Side-chain replacements in a minibinder designed against a DUF218 domain-containing protein

Target sequence: MDAAHDTDRPDEAILILGAAVWPGERPSPTLKRRTEMAARLWHAGRGRAVIPCGGLGRHPPSEAEVMRRLLIAAHVPAEAIHLEDRSVRTGENIRFAQPILARLSLGRALIVTDRYHLPRVRLLARRAGLRADVAAPPLRGGRIWPQIKGALREIAAYGVALLGFRN

Starting binder sequence (72 residues): MFFDDENMTPEERIEEALDLFEEFIDPLLDFEEMNPEDFEDFKASPPMEFFYDVYGGEEILAFLEKEMERRQ

Computed backbone of the complex, before any changes:
Amino acid sequence: MDAAHDTDRPDEAILILGAAVWPGERPSPTLKRRTEMAARLWHAGRGRAVIPCGGLGRHPPSEAEVMRRLLIAAHVPAEAIHLEDRSVRTGENIRFAQPILARLSLGRALIVTDRYHLPRVRLLARRAGLRADVAAPPLRGGRIWPQIKGALREIAAYGVALLGFRN
Amino acid sequence: MFFDDENMTPEERIEEALDLFEEFIDPLLDFEEMNPEDFEDFKASPPMEFFYDVYGGEEILAFLEKEMERRQ
């Protein structure tokens, strides 16, 4: 028997950043992929707790609750799962997870999100004073990514200009 | 609607814009798994509303609508 002992796990929590819940209480594919990655990390012996993050969006239930269901179905013990279900924007996930980390006496996080979010996530964790590593599921190449990549770059540039980042 | 709260600092406006942009990317990469009802829900979402009138946002929407029509 090789089940992980609590003393054998890193002194960290696996934080799963939220993504959309689709109609019918269904996880979006993004939410599902992140959660499955977190479950794999848990079963590989990472983390002493799993903290799904994300409150109520356009469709119930909260993102965190949908992730809890997926984690339980993937055999993560319910007692290891602690919901952050009050955030309404992605940027709040880390901030609202910190009281939970404090309550659990955990000083480190392994943050699970998608690869294209990692630079901002690292910055947000650093600003919050949170010692963090990051993990991301493998990219699932869509046939549409090359078609929209240029337009996304242009949207980001317009957003910067409209907000006055030039100063 | 967006960025119209007079109490928001420039930093808070930046953070909200970054949240919306990142929340816009996720469903774009999920597009291939959307049925038409999911796509209509995405089009009505706050990130899409935010980027609707930006030049690239209209282009992306037009492309996705053509692609959804092709799949039916």
């Amino acid at each position: 028997m090789d089940a992980a002992h609590d003393t054998d796990r890193p002194d960290e929590a696996i934080l799963i950043l939220g993504a959309a819940v689709w109609p019918g209480e269904r996880p979006s594919p993004t939410l599902k992929r992140r959660t499955e990655m977190a479950a794999r990390l848990w079963h590989a012996g990472r983390g002493r707790a799993v903290i799904p993050c994300g409150g109520l969006g356009r469709h119930p239930p909260s993102e965190a609750e949908v992730m809890r269901r997926l984690l339980i179905a993937a055999h993560v013990p319910a007692e290891a799962i602690h919901l952050e279900d009050r955030s309404v924007r992605t940027g709040e996930n880390i901030r609202f997870a910190q009281p939970i980390l404090a309550r659990l006496s955990l000083g480190r996080a392994l943050i699970v999100t998608d690869r294209y979010h990692l630079p901002r996530v690292r910055l947000l964790a650093r600003r919050a004073g949170l010692r963090a590593d990051v993990a991301a599921p493998p990219l699932r190449g869509g046939r549409i990514w090359p078609q929209i990549k240029g337009a996304l770059r242009e949207i980001a540039a317009y957003g910067v200009a409209l907000l006055g980042f030039r100063n | 609607m967006f960025f119209d709260d007079e109490n928001m600092t420039p930093e808070e406006r930046i953070e909200e814009a970054l949240d919306l942009f990142e929340e816009f990317i996720d469903p774009l990469l999920d597009f291939e798994e959307m049925n038409p009802e999911d796509f209509e829900d995405f089009k009505a979402s706050p990130p899409m509303e935010f980027f609707y009138d930006v030049y690239g946002g209209e282009e992306i929407l037009a492309f996705l609508e053509k692609e959804m029509e092709r799949r039916q």

All structures and outcomes described here were computed, and none came from a binding measurement.

Mutant 1. Four replacements were made in the starting binder: glutamate 23 to glutamine, leucine 29 to alanine, alanine 44 to threonine and phenylalanine 63 to tyrosine. On the target, Glu23 had bonded to Arg89 and Thr90, Leu29 had packed against Tyr116 and Trp145, Ala44 had made a backbone hydrogen bond to Arg58, and Phe63 had rested on Ile144, Gln147 and Ile148. The mutant ranked better and became the working design. Tyr63 kept the same partners and Ala29 kept target Trp145, but Thr44 only grazed target Arg58 and Gln23 made no lasting contact. Binder Asp19 and Glu22 gained bonds to target Arg89 and Thr90, respectively, which may have compensated, although the contacts did not clearly explain the gain.

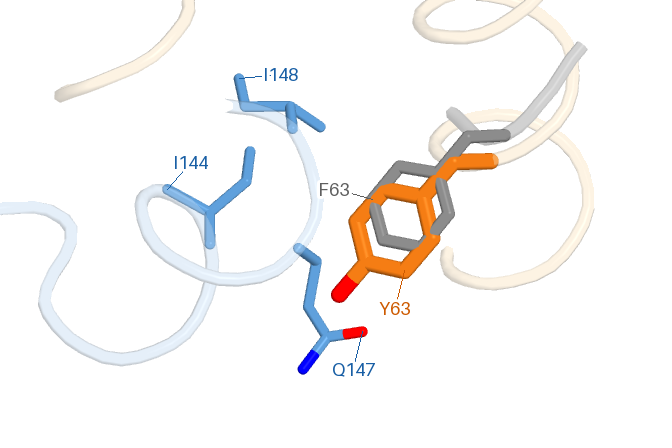
Phenylalanine 63 to tyrosine, with the old side chain in gray, the new one in orange and target Ile144, Gln147 and Ile148 in blue. The close-ups each come from a single predicted structure, whose polar contacts are dashed; some don't hold up in repeat predictions, and the text doesn't count them.

Mutant 2. The replacements were methionine 34 to leucine, serine 45 to glutamine and glutamate 59 to valine. These residues had, respectively, packed against target Trp22, packed against Arg58 and brushed Ala151. The combination was predicted to destabilize the complex severely, and no reliable binding mode emerged. Branched leucine may have fitted the tryptophan less well than flexible methionine.

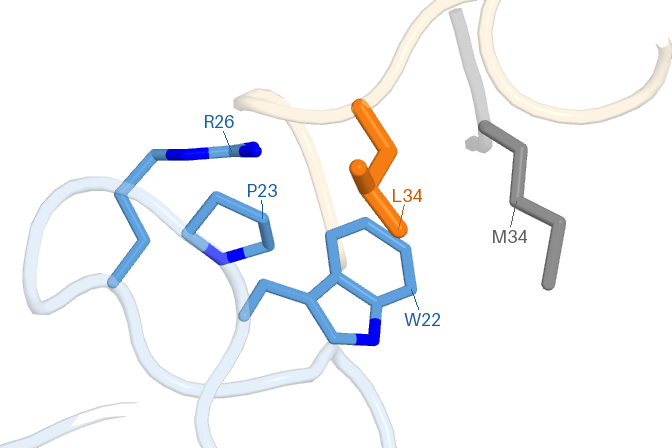
Methionine 34 to leucine, superimposed on the earlier pose, with target Trp22, Pro23 and Arg26.

Mutant 3. This mutant combined aspartate 26 to threonine, alanine 29 to tryptophan, phenylalanine 31 to tryptophan and aspartate 41 to leucine. Asp26 had bonded to target Thr30, Arg34, Tyr116 and His117, and Asp41 to Arg58 and His59. Ala29 and Phe31 had touched target Trp145 and Ile144, respectively. It ranked far worse and could not be placed with confidence. Losing two salt bridges while adding two bulky rings offered several possible causes.

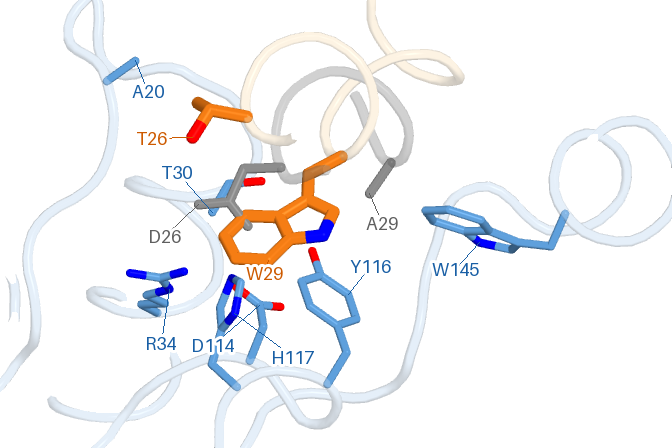
Aspartate 26 to threonine and alanine 29 to tryptophan, superimposed on the earlier pose, with target Thr30, Arg34, Tyr116, His117 and Trp145.

Mutant 4. Glutamate 33 to alanine was joined by proline 46 to aspartate, glutamate 59 to leucine and glutamate 67 to isoleucine. Glu33 had packed against target Pro29 and paired with Arg33, and Pro46 had lain against Arg58. Glu59 and Glu67 had only skimmed target Ala151 and Arg143. The set was predicted to be highly damaging, leaving the binder's position uncertain. Removing three carboxylates may have weakened attraction to this arginine-rich surface.

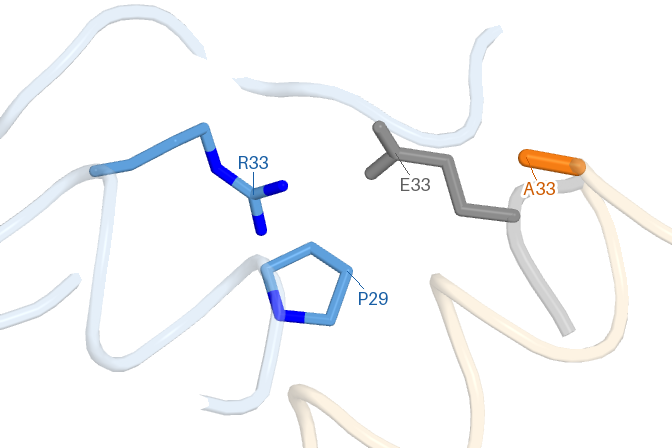
Glutamate 33 to alanine, superimposed on the earlier pose, with target Pro29 and Arg33.

Mutant 5. The binder received aspartate 19 to serine, threonine 44 to glutamate and glycine 57 to phenylalanine. Asp19 had formed salt bridges with target Arg89 and Arg120, while Thr44 and Gly57 had lightly touched Arg58 and Ile155. The mutant ranked much worse. The binder shifted, Ser19 barely reached the arginines, and neither Glu44 nor Phe57 found a steady partner. Binder Phe21 and Phe24 also left target Ile155. A short, neutral serine probably could not replace a charge shared between two arginines.

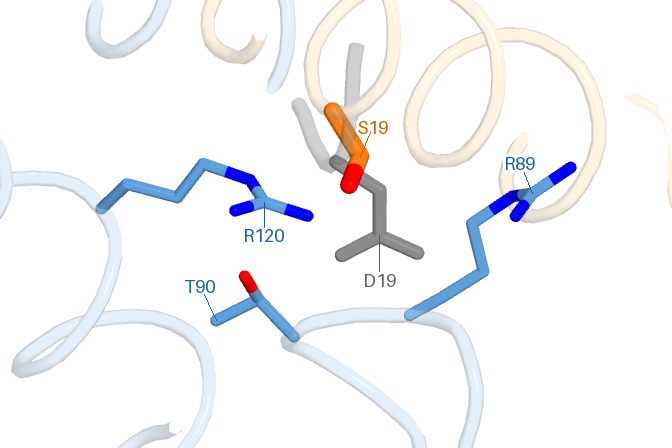
Aspartate 19 to serine, with target Arg89, Thr90 and Arg120.

Mutant 6. The replacements were phenylalanine 3 to leucine, isoleucine 25 to tyrosine and glutamate 33 to phenylalanine. On the target, Phe3 had contacted Leu162, Ile25 had nestled among Tyr116, Trp145 and Leu152, and Glu33 had engaged Pro29 and Arg33. Strong destabilization of the complex was predicted, with no dependable pose. Tyrosine may have crowded the space around position 25, and position 33 had again lost its charge.

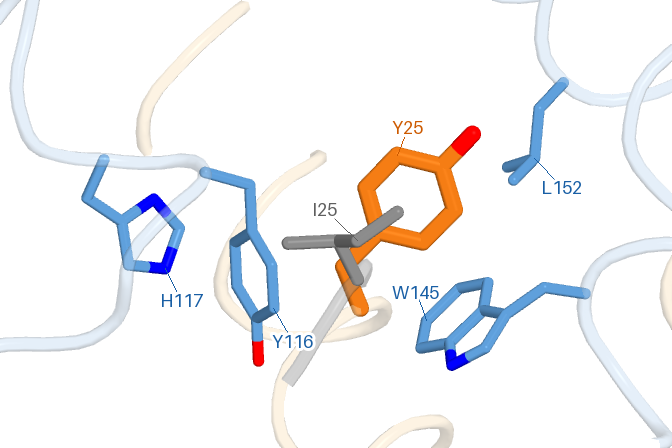
Isoleucine 25 to tyrosine, superimposed on the earlier pose, with target Tyr116, His117, Trp145 and Leu152.

Mutant 7. This mutant carried alanine 17 to methionine, aspartate 26 to tyrosine, serine 45 to glutamine and phenylalanine 50 to isoleucine. Ala17 had touched target Leu163 and Ser45 target Arg58. Asp26 had held its polar network around target Arg34, whereas Phe50 had no regular partner. The mutant ranked far worse. Met17 met target Gly159, Gln45 stayed on Arg58, and Ile50 remained unengaged. Tyr26 merely packed against target Tyr116, and binder Ile25 lost Tyr116 and Trp145. The missing aspartate network seemed the likeliest cause.

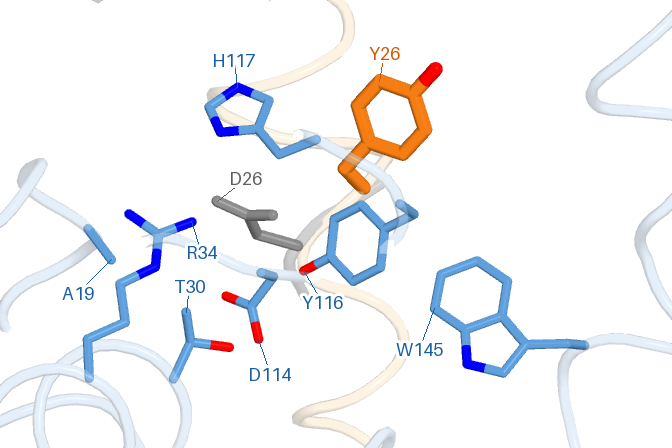
Aspartate 26 to tyrosine, with target Thr30, Arg34, Asp114, Tyr116 and His117.

Mutant 8. The replacements were threonine 9 to serine, phenylalanine 51 to tyrosine and tyrosine 55 to phenylalanine. Thr9 had made no steady contact, while Phe51 and Tyr55, in the binder's third helix, had packed against target Ile155 and Glu154, respectively. Together they were predicted to be advantageous, and all were adopted into the working design. Ser9 remained unengaged, Tyr51 lay on target Ala151, and Phe55 spanned Glu154, Ile155 and Tyr158. Binder Glu11 gained a salt bridge to target Arg166, although Asp26 lost its hydrogen bond to target Tyr116. Without a hydroxyl, ring 55 may have settled more fully onto the largely nonpolar helix face, but its contribution was not isolated.

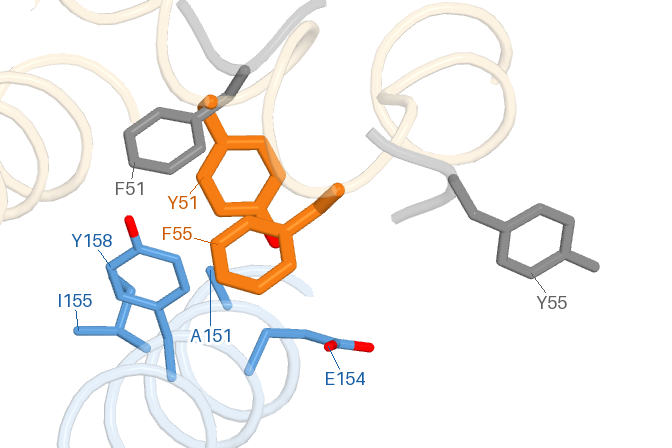
Tyrosine 55 to phenylalanine and phenylalanine 51 to tyrosine, with the binders superimposed beside target Ala151, Glu154, Ile155 and Tyr158.

Mutant 9. Leucine 28 to serine was combined with aspartate 38 to asparagine and glutamate 67 to isoleucine. On the target, Leu28 had covered Ile144 and Ile148, Asp38 had contacted Trp22 and paired with Arg26, and Glu67 had paired with Arg143. The mutant ranked far worse than the working design and had no convincing placement. Stripping a hydrophobic contact and two salt bridges at once plausibly accounted for this.

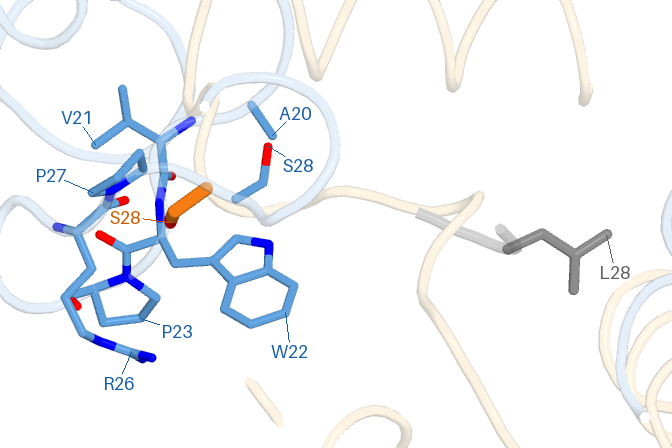
Leucine 28 to serine, superimposed on the earlier pose, with target Trp22, Pro23, Arg26 and Ser28.

Mutant 10. The binder received glutamate 16 to glutamine, alanine 29 to glycine, glutamate 32 to methionine and glutamate 33 to glutamine. Glu16 and Glu33 had paired with target Arg89 and Arg140, respectively, and Glu32 had hydrogen-bonded to the backbone of Arg143 and Ile144. Ala29 had made only glancing contacts. These replacements were predicted to be very damaging, and the pose was unresolved. Three charges were gone, and glycine may also have loosened the binder's first helix.

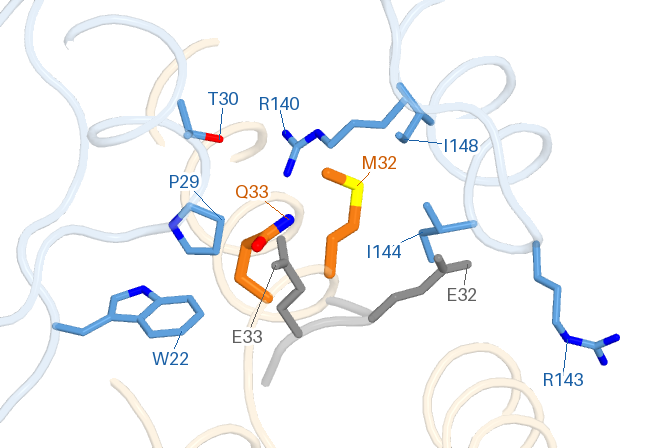
Glutamate 32 to methionine and glutamate 33 to glutamine, superimposed on the earlier pose, with target Pro29, Arg140, Arg143 and Ile144.

Mutant 11. The replacements were glutamate 22 to glutamine, phenylalanine 50 to tryptophan and isoleucine 60 to histidine. Glu22 had bonded to target Thr90, packed against His117 and formed a salt bridge with Arg120. Phe50 and Ile60 had grazed target Tyr158 and Gln147. The mutant ranked worse. Gln22 kept all three partners but held Arg120 through a neutral hydrogen bond, Trp50 brushed target Ile155, and His60 packed against Gln147. The amide apparently preserved the geometry, so the lost charge may have mattered, as may the departure of binder Phe21 from target Tyr158.

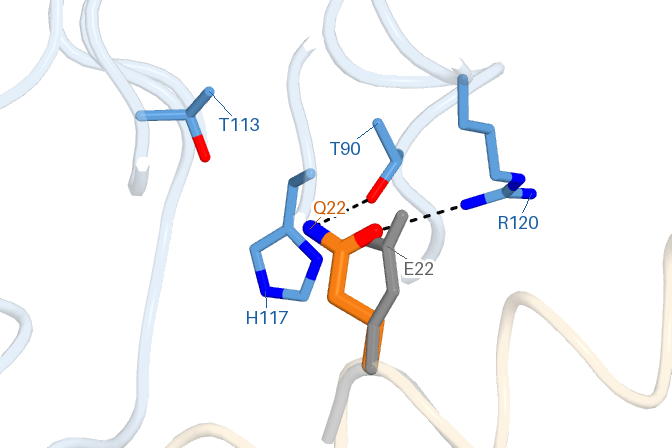
Glutamate 22 to glutamine, with target Thr90, His117 and Arg120.

Mutant 12. This mutant combined glutamate 22 to leucine, aspartate 26 to histidine, glutamate 32 to tyrosine and aspartate 38 to glutamate. In that order, the old residues had engaged target Arg120, Arg34, the backbone at Arg143 and Ile144, and Arg26. It was predicted to destabilize the complex greatly, and no trustworthy arrangement was found. Three anchoring carboxylates had been removed, so little could be inferred about the conservative replacement at position 38.

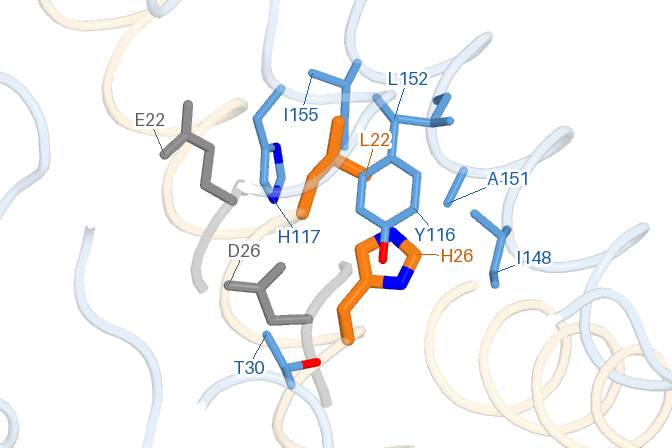
Aspartate 26 to histidine and glutamate 22 to leucine, superimposed on the earlier pose, with target Thr30, Tyr116 and His117.

Mutant 13. The replacements were glutamine 23 to valine, isoleucine 25 to tyrosine and aspartate 38 to valine. Gln23 had scarcely touched target Val88, Ile25 had sat among Tyr116, His117, Ala151, Leu152 and Ile155, and Asp38 had contacted Trp22 and Arg26. The mutant ranked much worse, without a credible pose. As in mutant 6, tyrosine may have overfilled the pocket, though here too a salt bridge was removed alongside it.

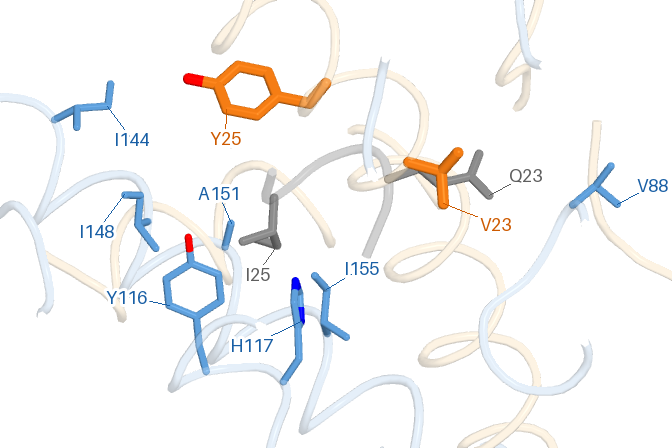
Isoleucine 25 to tyrosine and glutamine 23 to valine, superimposed on the earlier pose, with target Val88, Tyr116, His117, Ala151 and Ile155.

Mutant 14. The binder received glutamine 23 to lysine, leucine 28 to phenylalanine and phenylalanine 31 to tyrosine. Gln23 had lain loosely by target Val88, Leu28 and Phe31 had shared Ile144, and Leu28 had also touched Ile148. The prediction was that the set would be highly damaging. Yet Lys23 bonded to the backbone of target Val88, Phe28 added Trp145, and Tyr31 kept Ile144. Binder Ile25 lost target His117 and Ala151, so the larger rings may have disturbed nearby packing, but the contacts explained the size of the decline poorly.

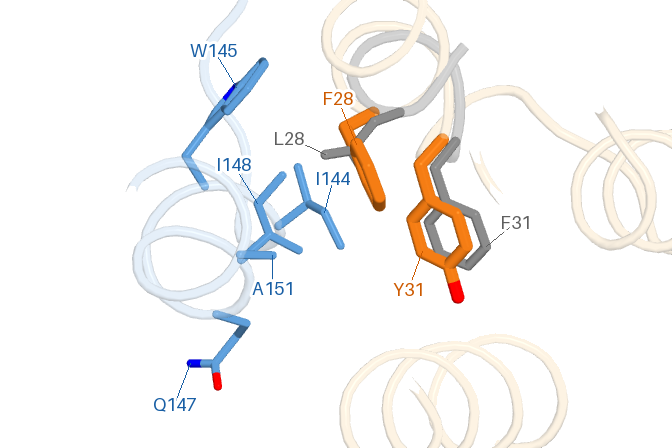
Leucine 28 to phenylalanine and phenylalanine 31 to tyrosine, with target Ile144, Trp145 and Ile148.

Mutant 15. This mutant carried aspartate 30 to leucine, glutamate 33 to tryptophan, threonine 44 to tyrosine and tyrosine 63 to serine. Asp30 and Glu33 had both paired with target Arg140, and Asp30 had also bonded to Thr30. Thr44 had hydrogen-bonded to target Arg58, and Tyr63 to the backbone of Arg143. It ranked far worse and yielded no reliable complex. Nonpolar side chains at positions 30 and 33 presumably could not satisfy the arginine.

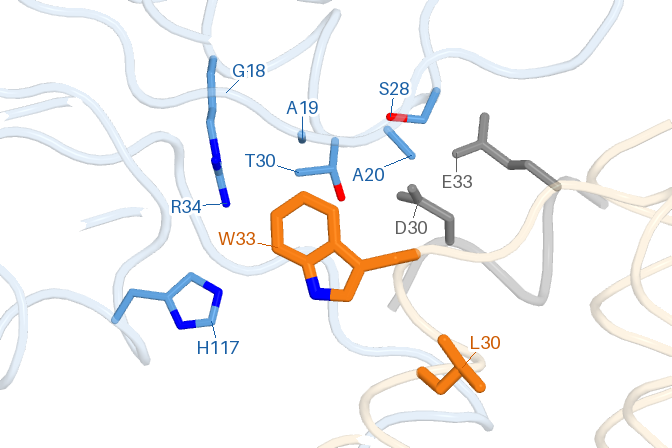
Aspartate 30 to leucine and glutamate 33 to tryptophan, superimposed on the earlier pose, with target Ser28, Thr30, Arg34 and His117.

Mutant 16. The replacements were glutamate 15 to tyrosine, aspartate 19 to glutamate and glutamate 22 to lysine. All three residues had formed salt bridges with target Arg120, with Glu15 also reaching Arg127 and Asp19 reaching Arg89. Severe destabilization was predicted, and the binder had no well-defined position. Removing one negative charge and reversing another probably turned part of this attraction into repulsion.

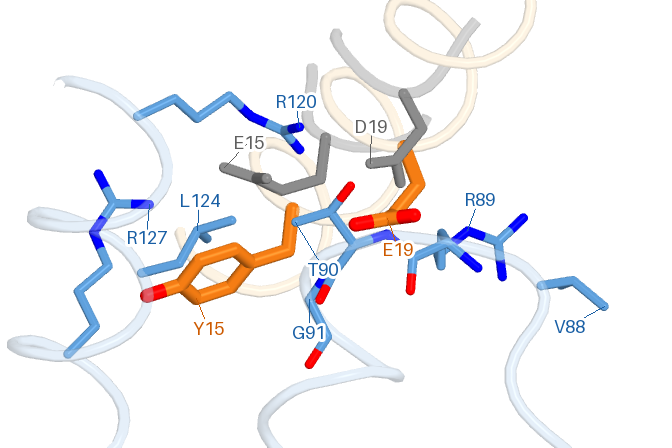
Aspartate 19 to glutamate and glutamate 15 to tyrosine, superimposed on the earlier pose, with target Arg89, Arg120 and Arg127.

Mutant 17. Phenylalanine 21 to valine was combined with alanine 29 to glycine and glutamate 32 to glutamine. Phe21 had packed against target Ile155 and Tyr158, Ala29 had made only faint contacts, and Glu32 had bonded to the backbone of Arg143 and Ile144. The mutant ranked far worse, with its pose in doubt. Valine was probably too small to cover the patch, and an amide may have held the backbone less firmly than a carboxylate.

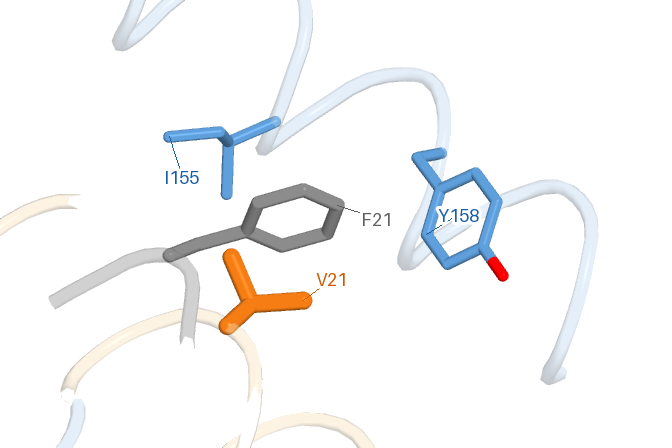
Phenylalanine 21 to valine, superimposed on the earlier pose, with target Ile155 and Tyr158.

Mutant 18. The replacements were isoleucine 14 to tryptophan, isoleucine 25 to leucine and threonine 44 to glutamine. On the target, Ile14 had packed against Leu162 and Arg166, Ile25 had filled the pocket between Tyr116 and Ile155, and Thr44 had bonded to Arg58. They were predicted to be very damaging. The binder shifted, Trp14 found no steady partner, Leu25 lost target Ala151 and Ile155, and Gln44 only brushed Pro23. The salt bridge from binder Glu11 to target Arg166 also disappeared. These sites may have needed compact, beta-branched side chains.

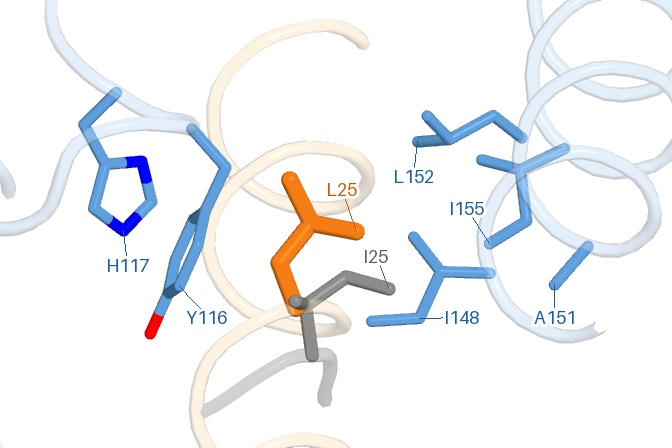
Isoleucine 25 to leucine, with target Tyr116, His117, Ala151, Leu152 and Ile155.

The best design overall was mutant 8, which ranked better than the starting binder and had a confidently predicted interface. It retained Gln23, Ala29, Thr44 and Tyr63 from mutant 1 and added Ser9, Tyr51 and Phe55.

Final binder sequence: MFFDDENMSPEERIEEALDLFEQFIDPLADFEEMNPEDFEDFKTSPPMEFYYDVFGGEEILAYLEKEMERRQ

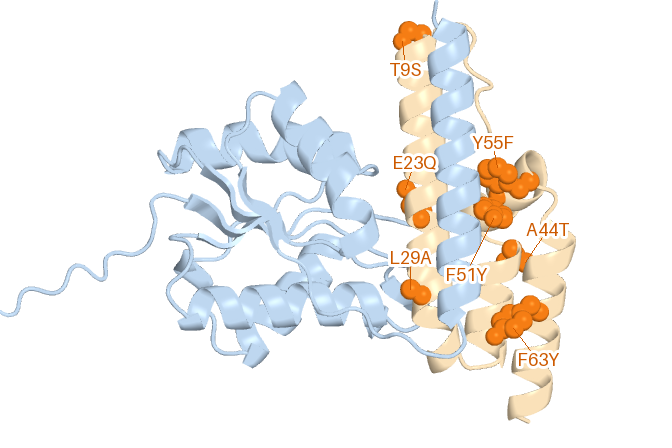
The final complex, with the target in pale blue, the binder in pale orange and side chains that differ from the start as orange spheres.

Because replacements were always made in groups, preferences at single positions remained inferences. The predictions favored a long first helix that presented carboxylates to the target's arginines: binder Glu15, Asp19 and Glu22 around Arg120, Glu16 and Asp19 at Arg89, Asp26 at Arg34, and Asp30 and Glu33 at Arg140. Binder Glu32 held the target backbone at Arg143 and Ile144, while Glu11, Asp38, Asp41 and Glu67 paired with target Arg166, Arg26, Arg58 and Arg143, respectively.

For nonpolar surfaces, the predictions favored closely fitting side chains: binder Ile25 between target Tyr116 and Ile155, Leu28 and Phe31 on Ile144, Phe21 and Phe55 on Ile155 and Tyr158, Ile14 on Leu162, and Met34 on Trp22. They disfavored mutants that neutralized or reversed the anchoring charges (Glu23 was an exception), enlarged or shrank the packed residues of the first helix, placed glycine at position 29, or put a longer side chain than threonine at position 44.